The target is a VRR-NUC domain-containing protein. Its binding site is a patch of largely hydrophobic strands, bordered by loops and a helix, and the design facing it is a helical minibinder of 79 residues.

Target sequence: MARSSRLESGFQDRLIESLKALFPGCMVFKMDQIQGLPDLLILYGEKWASLECKRSATAKKRPNQDYYVEKMNDMSFSRFVCPENKEEVLNELQQAFQP

Starting binder: MSIKKFLKLVAKELGLNDKQYEELAEILGSSMGDYFEDDEDYDDDDDDKEVMADLMISFGEEFRNNPELREILREIMNQ

Here is the predicted structure of the unmutated complex.
């Protein structure tokens, strides 16, 4: 019903397409039905990452989302991602996924 | 906290059939069963979001460190 919800879902789908194009053979899991998890888990080669999708750079980040993204980034790679920073995040992820 | 609960979510997302699910669950149970002996992690619902985040991290680290898990996932994707 809300337009902002549809914009985020459409962005997530396009992001998944970009991930699969950038990282052939990766596995991408949608975890967005589970509260407290990032929206996407990505497995590629011997590495993993997670991404939390936001509809814009100004979308509110809740405190537990900040906590879990920071915790996962300490262990591997995790970012908030939105249309405005998508290219930067994917470039950083590409560097993180290098052998 | 239960890798089986996380596995069920992964299986649903991948659309695994019953045979694929059983193969993955057997191998994860075999590789992880040696390190814990409980069937108690079926039930503390109150802190599930921290538990689920820790399970996701543990699964990712097992993926990084366990070539058998990587091979199984590759085989599932190729079937």
């Amino acid at each position: 019903m809300a337009r902002s919800s549809r914009l985020e879902s459409g962005f997530q789908d396009r992001l998944i397409e970009s991930l699969k194009a950038l990282f052939p053979g990766c596995m991408v899991f949608k975890m967005d039905q589970i509260q407290g998890l990032p929206d996407l888990l990505i497995l590629y080669g011997e590495k993993w990452a997670s991404l939390e999708c936001k509809r814009s750079a100004t979308a509110k980040k809740r405190p537990n989302q900040d906590y879990y993204v920071e915790k996962m980034n300490d262990m591997s790679f995790s970012r908030f991602v939105c249309p405005e920073n998508k290219e930067e995040v994917l470039n950083e992820l590409q560097q993180a996924f290098q052998p | 906290m239960s890798i089986k609960k996380f596995l069920k979510l992964v299986a649903k997302e991948l659309g695994l059939n019953d045979k694929q699910y059983e193969e993955l669950a057997e191998i994860l149970g075999s590789s992880m069963g040696d390190y814990f002996e409980d069937d108690e992690d079926y039930d503390d619902d109150d802190d599930d979001k921290e538990v689920m985040a820790d399970l996701m991290i543990s699964f990712g680290e097992e993926f990084r460190n366990n070539p058998e898990l990587r091979e199984i996932l590759r085989e599932i994707m190729n079937q």

Nothing here was measured, and every structure and outcome is a computed prediction. All replacements are made in the binder, each variant building on the running best, which at first is the starting design.

Problem: Is the A53M variant predicted to bind worse than the running best?

Solution: No, they're comparable. In binder helix 3, alanine only grazes the target, while methionine rests against target L37, P38, Y68 and M72. The extra contact brings no clear gain, and the starting design stays.

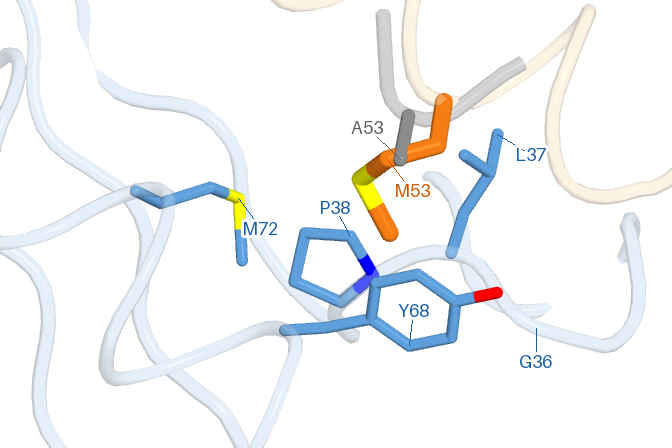
A53M near target L37, P38, Y68 and M72, with the old side chain gray, the new one orange and target residues blue. These views use one predicted model apiece and draw its polar contacts as dashes; some don't hold up in repeat predictions, and the text doesn't count them.

Problem: Is the pair L9F and R70Y expected to be neutral for binding?

Solution: No, it's highly detrimental, with no reliable binding pose. In the running best, L9 in helix 1 touches target I34, and R70 in helix 4 forms a salt bridge with target E46. Tyrosine cannot supply that charge, but either replacement could be responsible.

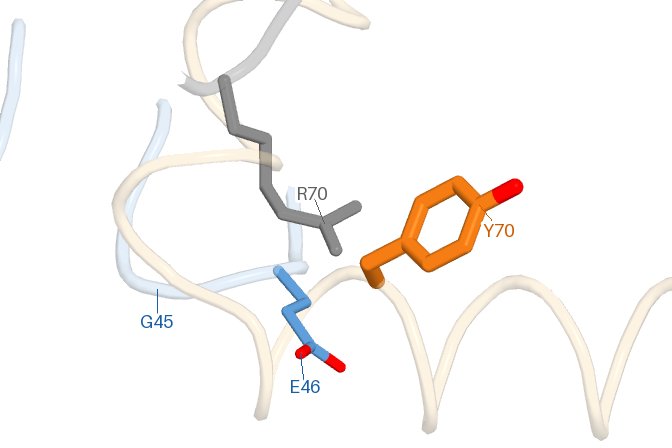
R70Y overlaid on the earlier pose, near target G45 and E46.

Problem: How should the variant with L14F and E50V rank against the running best in predicted binding?

Solution: Level with it. F14 in helix 1 keeps leucine's contact with target F29 and adds M27, while V50 in helix 3 sits closer to target Y67 than glutamate did. Binder M52 loses target I34, though, and the pair is not kept.

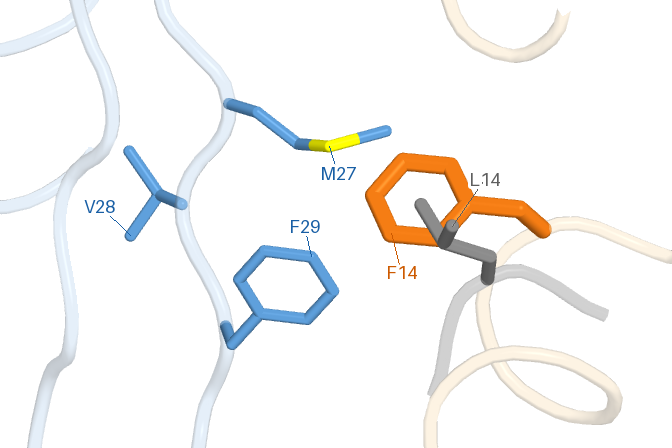
L14F beside target M27, V28 and F29.

Problem: Is the variant with V10I and D45K predicted to bind more strongly?

Solution: Yes, and it becomes the running best. In helix 1, V10 only brushes target M31, whereas the longer isoleucine reaches target F29. Binder loop position 45 has no lasting target contact before or after. Better hydrophobic packing is a plausible cause, but the charge reversal may also contribute.

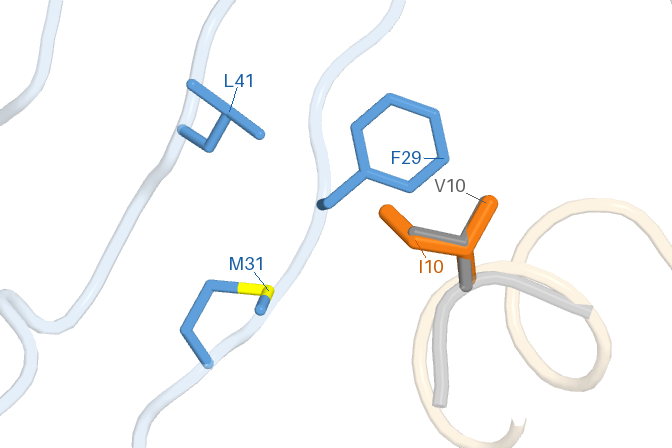
V10I among target F29, M31 and L41.

Problem: How do D54Y, E61W, L73G and M77N affect the computed favourability of binding?

Solution: It drops steeply, and the model cannot place the binder with confidence. In helix 3, D54 had paired with target K71, and E61 had hydrogen-bonded to target W48. In helix 4, L73 and M77 had both covered target M27. With polar and hydrophobic contacts altered together, no single replacement can be blamed.

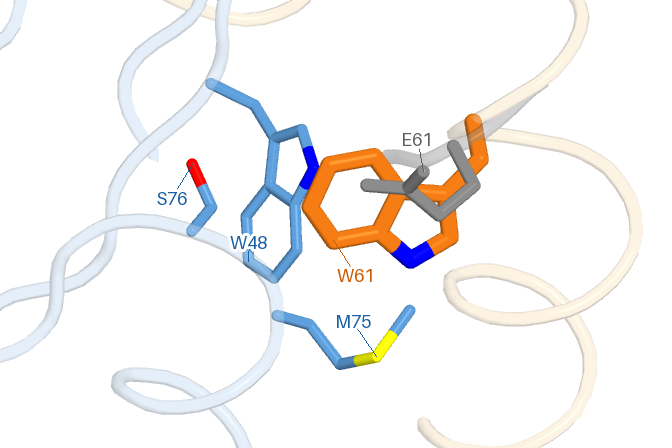
E61W overlaid on the earlier pose, near target W48, M75 and S76.

Problem: Is predicted binding improved by D54I?

Solution: It appears not; it worsens greatly, leaving no dependable pose. Isoleucine cannot form aspartate's salt bridge with target K71. A bulkier, nonpolar side chain probably suits this spot beside a lysine poorly, which also fits the result with D54Y.

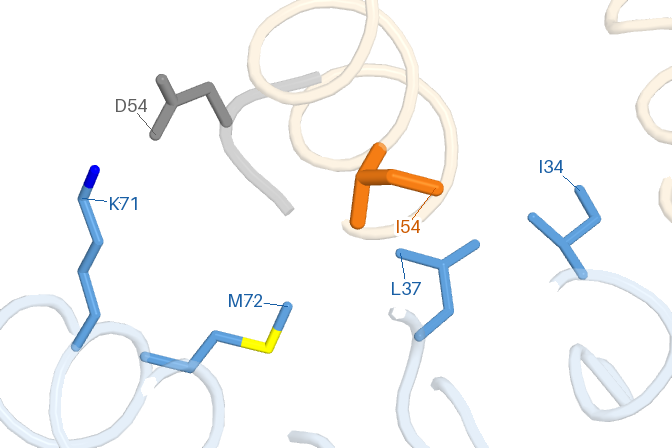
D54I overlaid on the earlier pose, with target I34, L37, K71 and M72.

Problem: Is the variant with L9Y, K12R, L14E and K49R predicted to bind worse than the running best?

Solution: Yes, worse. Y9 keeps leucine's contacts and adds a hydrogen bond to the backbone of target K30, and R49 in helix 3 gains one to target N64. However, R12 in helix 1 loses a faint contact with target Q33, and E14 puts a charge against target F29 where leucine had been. Binder E13, M52 and F63 each lose a contact too, and these costs may outweigh the new bonds.

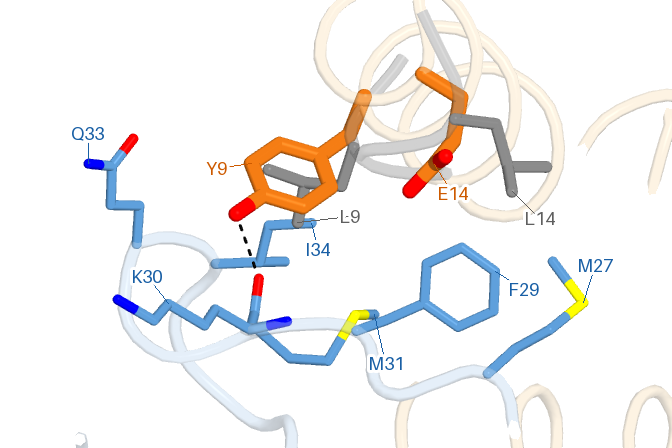
L9Y and L14E with target F29, K30, M31 and I34.

Problem: Is E13Q expected to be neutral for binding?

Solution: No, it's beneficial, and it joins the running best. Glutamate in helix 1 lay against target F29. Glutamine keeps that contact, reaches target K30 and hydrogen-bonds to its backbone. An amide can donate a hydrogen bond where a carboxylate cannot, which may explain the gain.

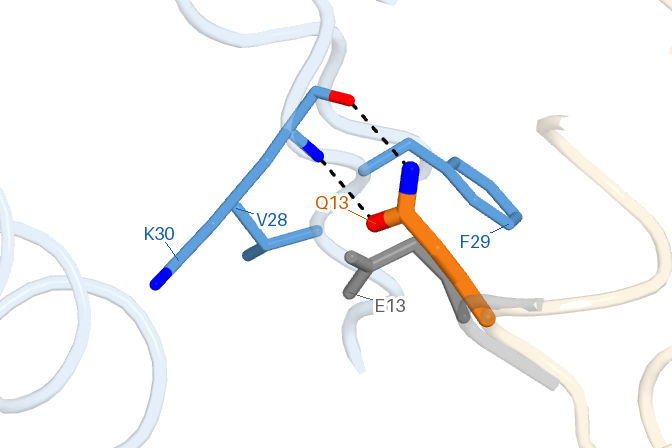
E13Q beside target V28, F29 and K30.

Problem: Where should the variant with M52F, I57M, R70H and L73W rank in predicted binding?

Solution: Far below the running best, with no trustworthy pose. In helix 3, M52 had nestled against target I34 and L37, and I57 against W48, K71, M72 and M75. Binder L73 had touched target M27. New shapes may crowd these surfaces, and histidine is a poor substitute in the salt bridge to target E46, but the effects cannot be separated.

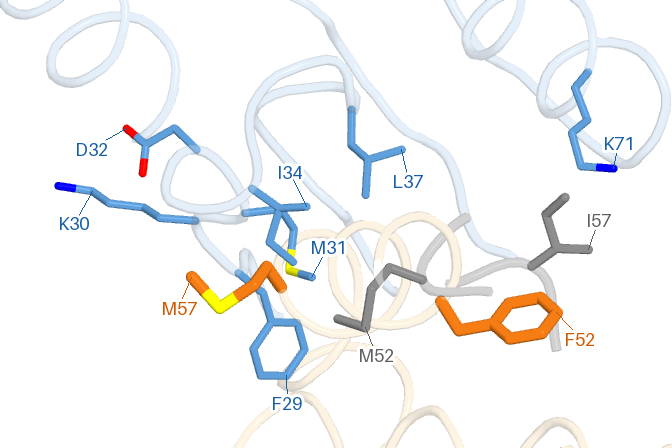
M52F and I57M overlaid on the earlier pose, with target M31, I34, L37 and K71.

Problem: Is the variant with K49E, A53M, M56F and E61Q predicted to bind more strongly?

Solution: Yes, and all these helix 3 replacements are carried forward. Where lysine hardly met the target, E49 forms a salt bridge with target R62 and a hydrogen bond with Q35. F56 keeps methionine's contacts with target L37, L41 and M72 and extends to M31, P38 and S50. M53 again reaches target P38 and its neighbours, and Q61 preserves the hydrogen bond to target W48. Charge pairing and fuller packing both plausibly help, although A53M alone made no clear difference earlier.

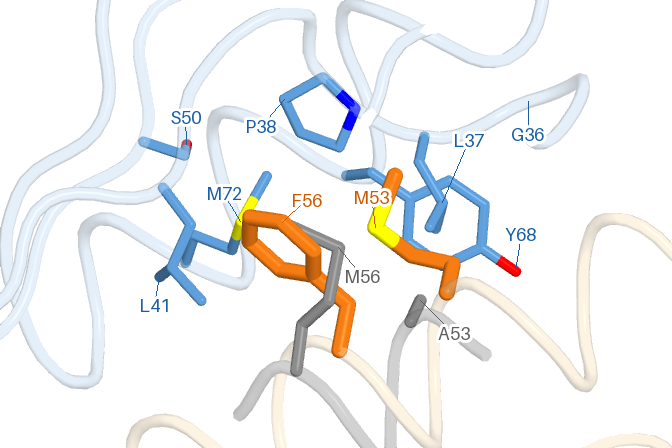
M56F and A53M among target L37, P38, L41, Y68 and M72.

Problem: What do E50G, Q61F, R70N and L73Q do to the computed favourability of binding?

Solution: It falls sharply, and no convincing pose emerges. Binder E50 had only skimmed target Y68, but glycine can destabilise a helix. F61 cannot keep the side-chain hydrogen bond to target W48, N70 lacks the charge to pair with target E46, and Q73 is a polar substitute beside target M27. Any of these could matter.

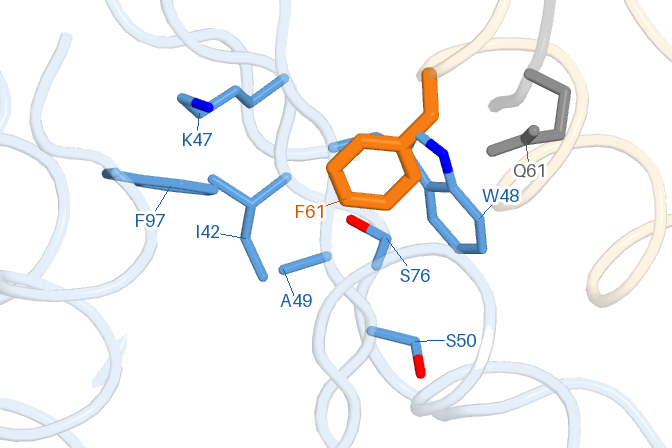
Q61F overlaid on the earlier pose, near target K47, W48 and S76.

Problem: Is predicted binding improved by G60S and F63Y?

Solution: It appears not; little changes, and the running best stays. In helix 3, S60 leans on target W48 where glycine made a backbone hydrogen bond. Y63 gives up target M27 but hydrogen-bonds to the backbone of G45. Binder D54 also loses its salt bridge, suggesting that this bond alone does not explain the D54I result.

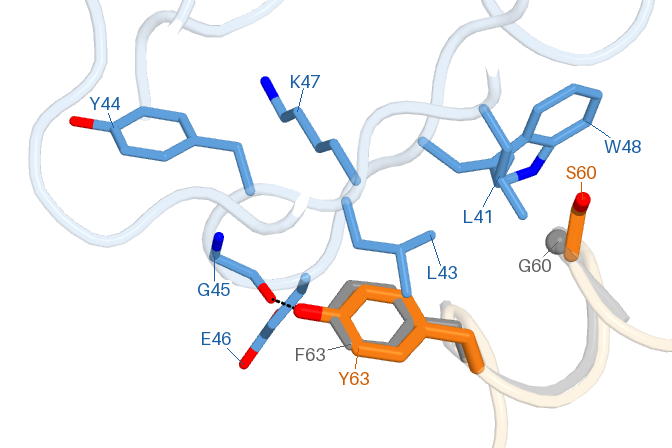
F63Y and G60S with target L43, G45, E46, K47 and W48.

Problem: Is the variant with L9S, Q13D, E50F and G60W predicted to bind worse than the running best?

Solution: Yes, much worse, with no credible pose. Serine is probably too small to cover target M31, Q33 and I34 as L9 did, and aspartate lacks the amide of Q13, which bonded to target K30. F50 adds bulk near target Y68, and W60 adds much more where glycine lay close to target W48. Their separate effects are unknown.

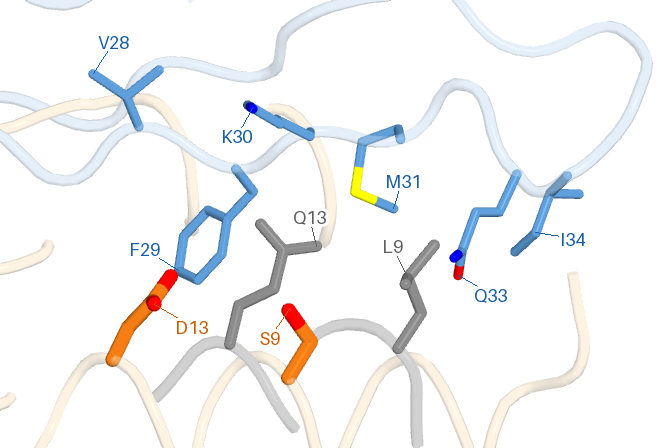
Q13D and L9S overlaid on the earlier pose, with target F29, K30, M31 and I34.

Problem: Is F63Y alone expected to be neutral for binding?

Solution: Yes, neutral, so phenylalanine stays. Both rings lie along target L43, G45, E46 and K47. Tyrosine's hydrogen bond to the backbone of target G45 may simply offset its lost contact with M27.

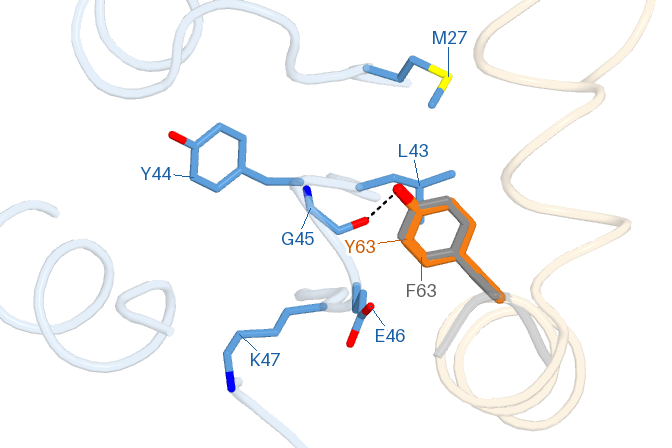
F63Y with target M27, L43, G45, E46 and K47.

Problem: How should the Q20D variant rank in predicted binding?

Solution: Far below the running best, and the binder adopts a different pose. Neither side chain at this helix 2 position holds a contact with the target, so the contacts do not explain the result.

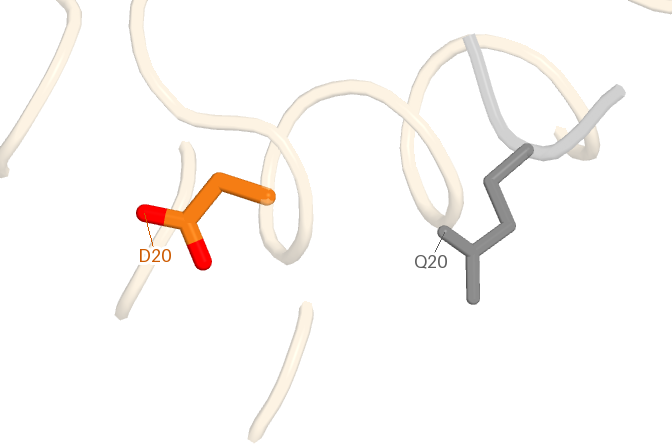
Q20D with the old binder overlaid on the variant's pose, and no target residue near enough to draw.

Problem: Is the variant with R64S and R74T predicted to bind more strongly?

Solution: No, it appears comparable and is not kept. In helix 3, S64 replaces arginine's glancing contacts with a hydrogen bond to the backbone of target E46. In helix 4, T74 loses a faint touch on target G45. Both positions seem peripheral.

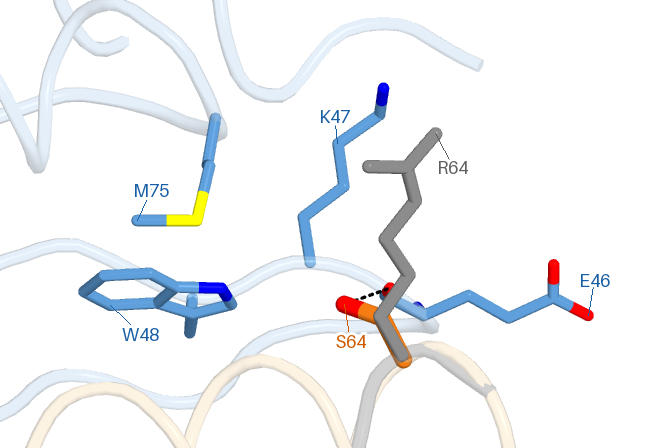
R64S near target E46, K47, W48 and M75.

The best design overall carries V10I, E13Q, D45K, K49E, A53M, M56F and E61Q. It is predicted to bind far better than the start, with a confidently modelled interface.

Final binder: MSIKKFLKLIAKQLGLNDKQYEELAEILGSSMGDYFEDDEDYDDKDDDEEVMMDLFISFGQEFRNNPELREILREIMNQ

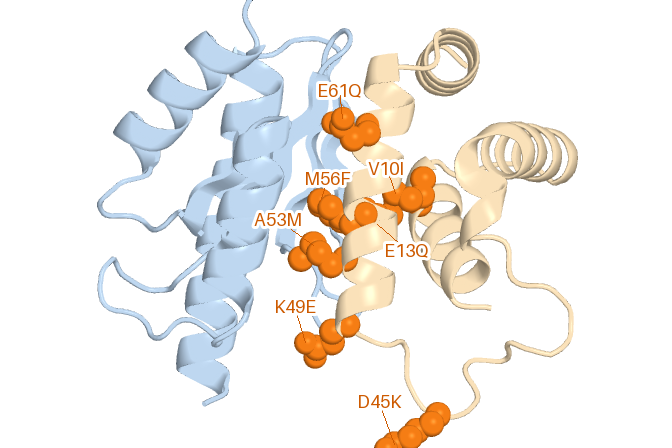
The final complex, with the target pale blue, the binder pale orange and side chains that differ from the start as orange spheres.

For this target, the predictions favor a broad hydrophobic face. Binder F6, L9, I10 and L14 cover target F29, M31 and I34, while M52, M53, F56 and I57 cover the surface around target L37, L41 and M72. Binder position 63 accepts phenylalanine or tyrosine, and L73 and M77 shield target M27.

Around that face, they favor matched polar groups, most clearly an amide at binder position 13 for the backbone of target K30. The best design also pairs binder E49 with target R62, D54 with K71, R70 with E46, and Q61 with W48.

They argue against isoleucine at binder position 54 and aspartate at 20. More tentatively, because these changes came in groups, they favor keeping position 60 small, keeping arginine at 70 and leucine at 73, and avoiding aromatic rings at 61.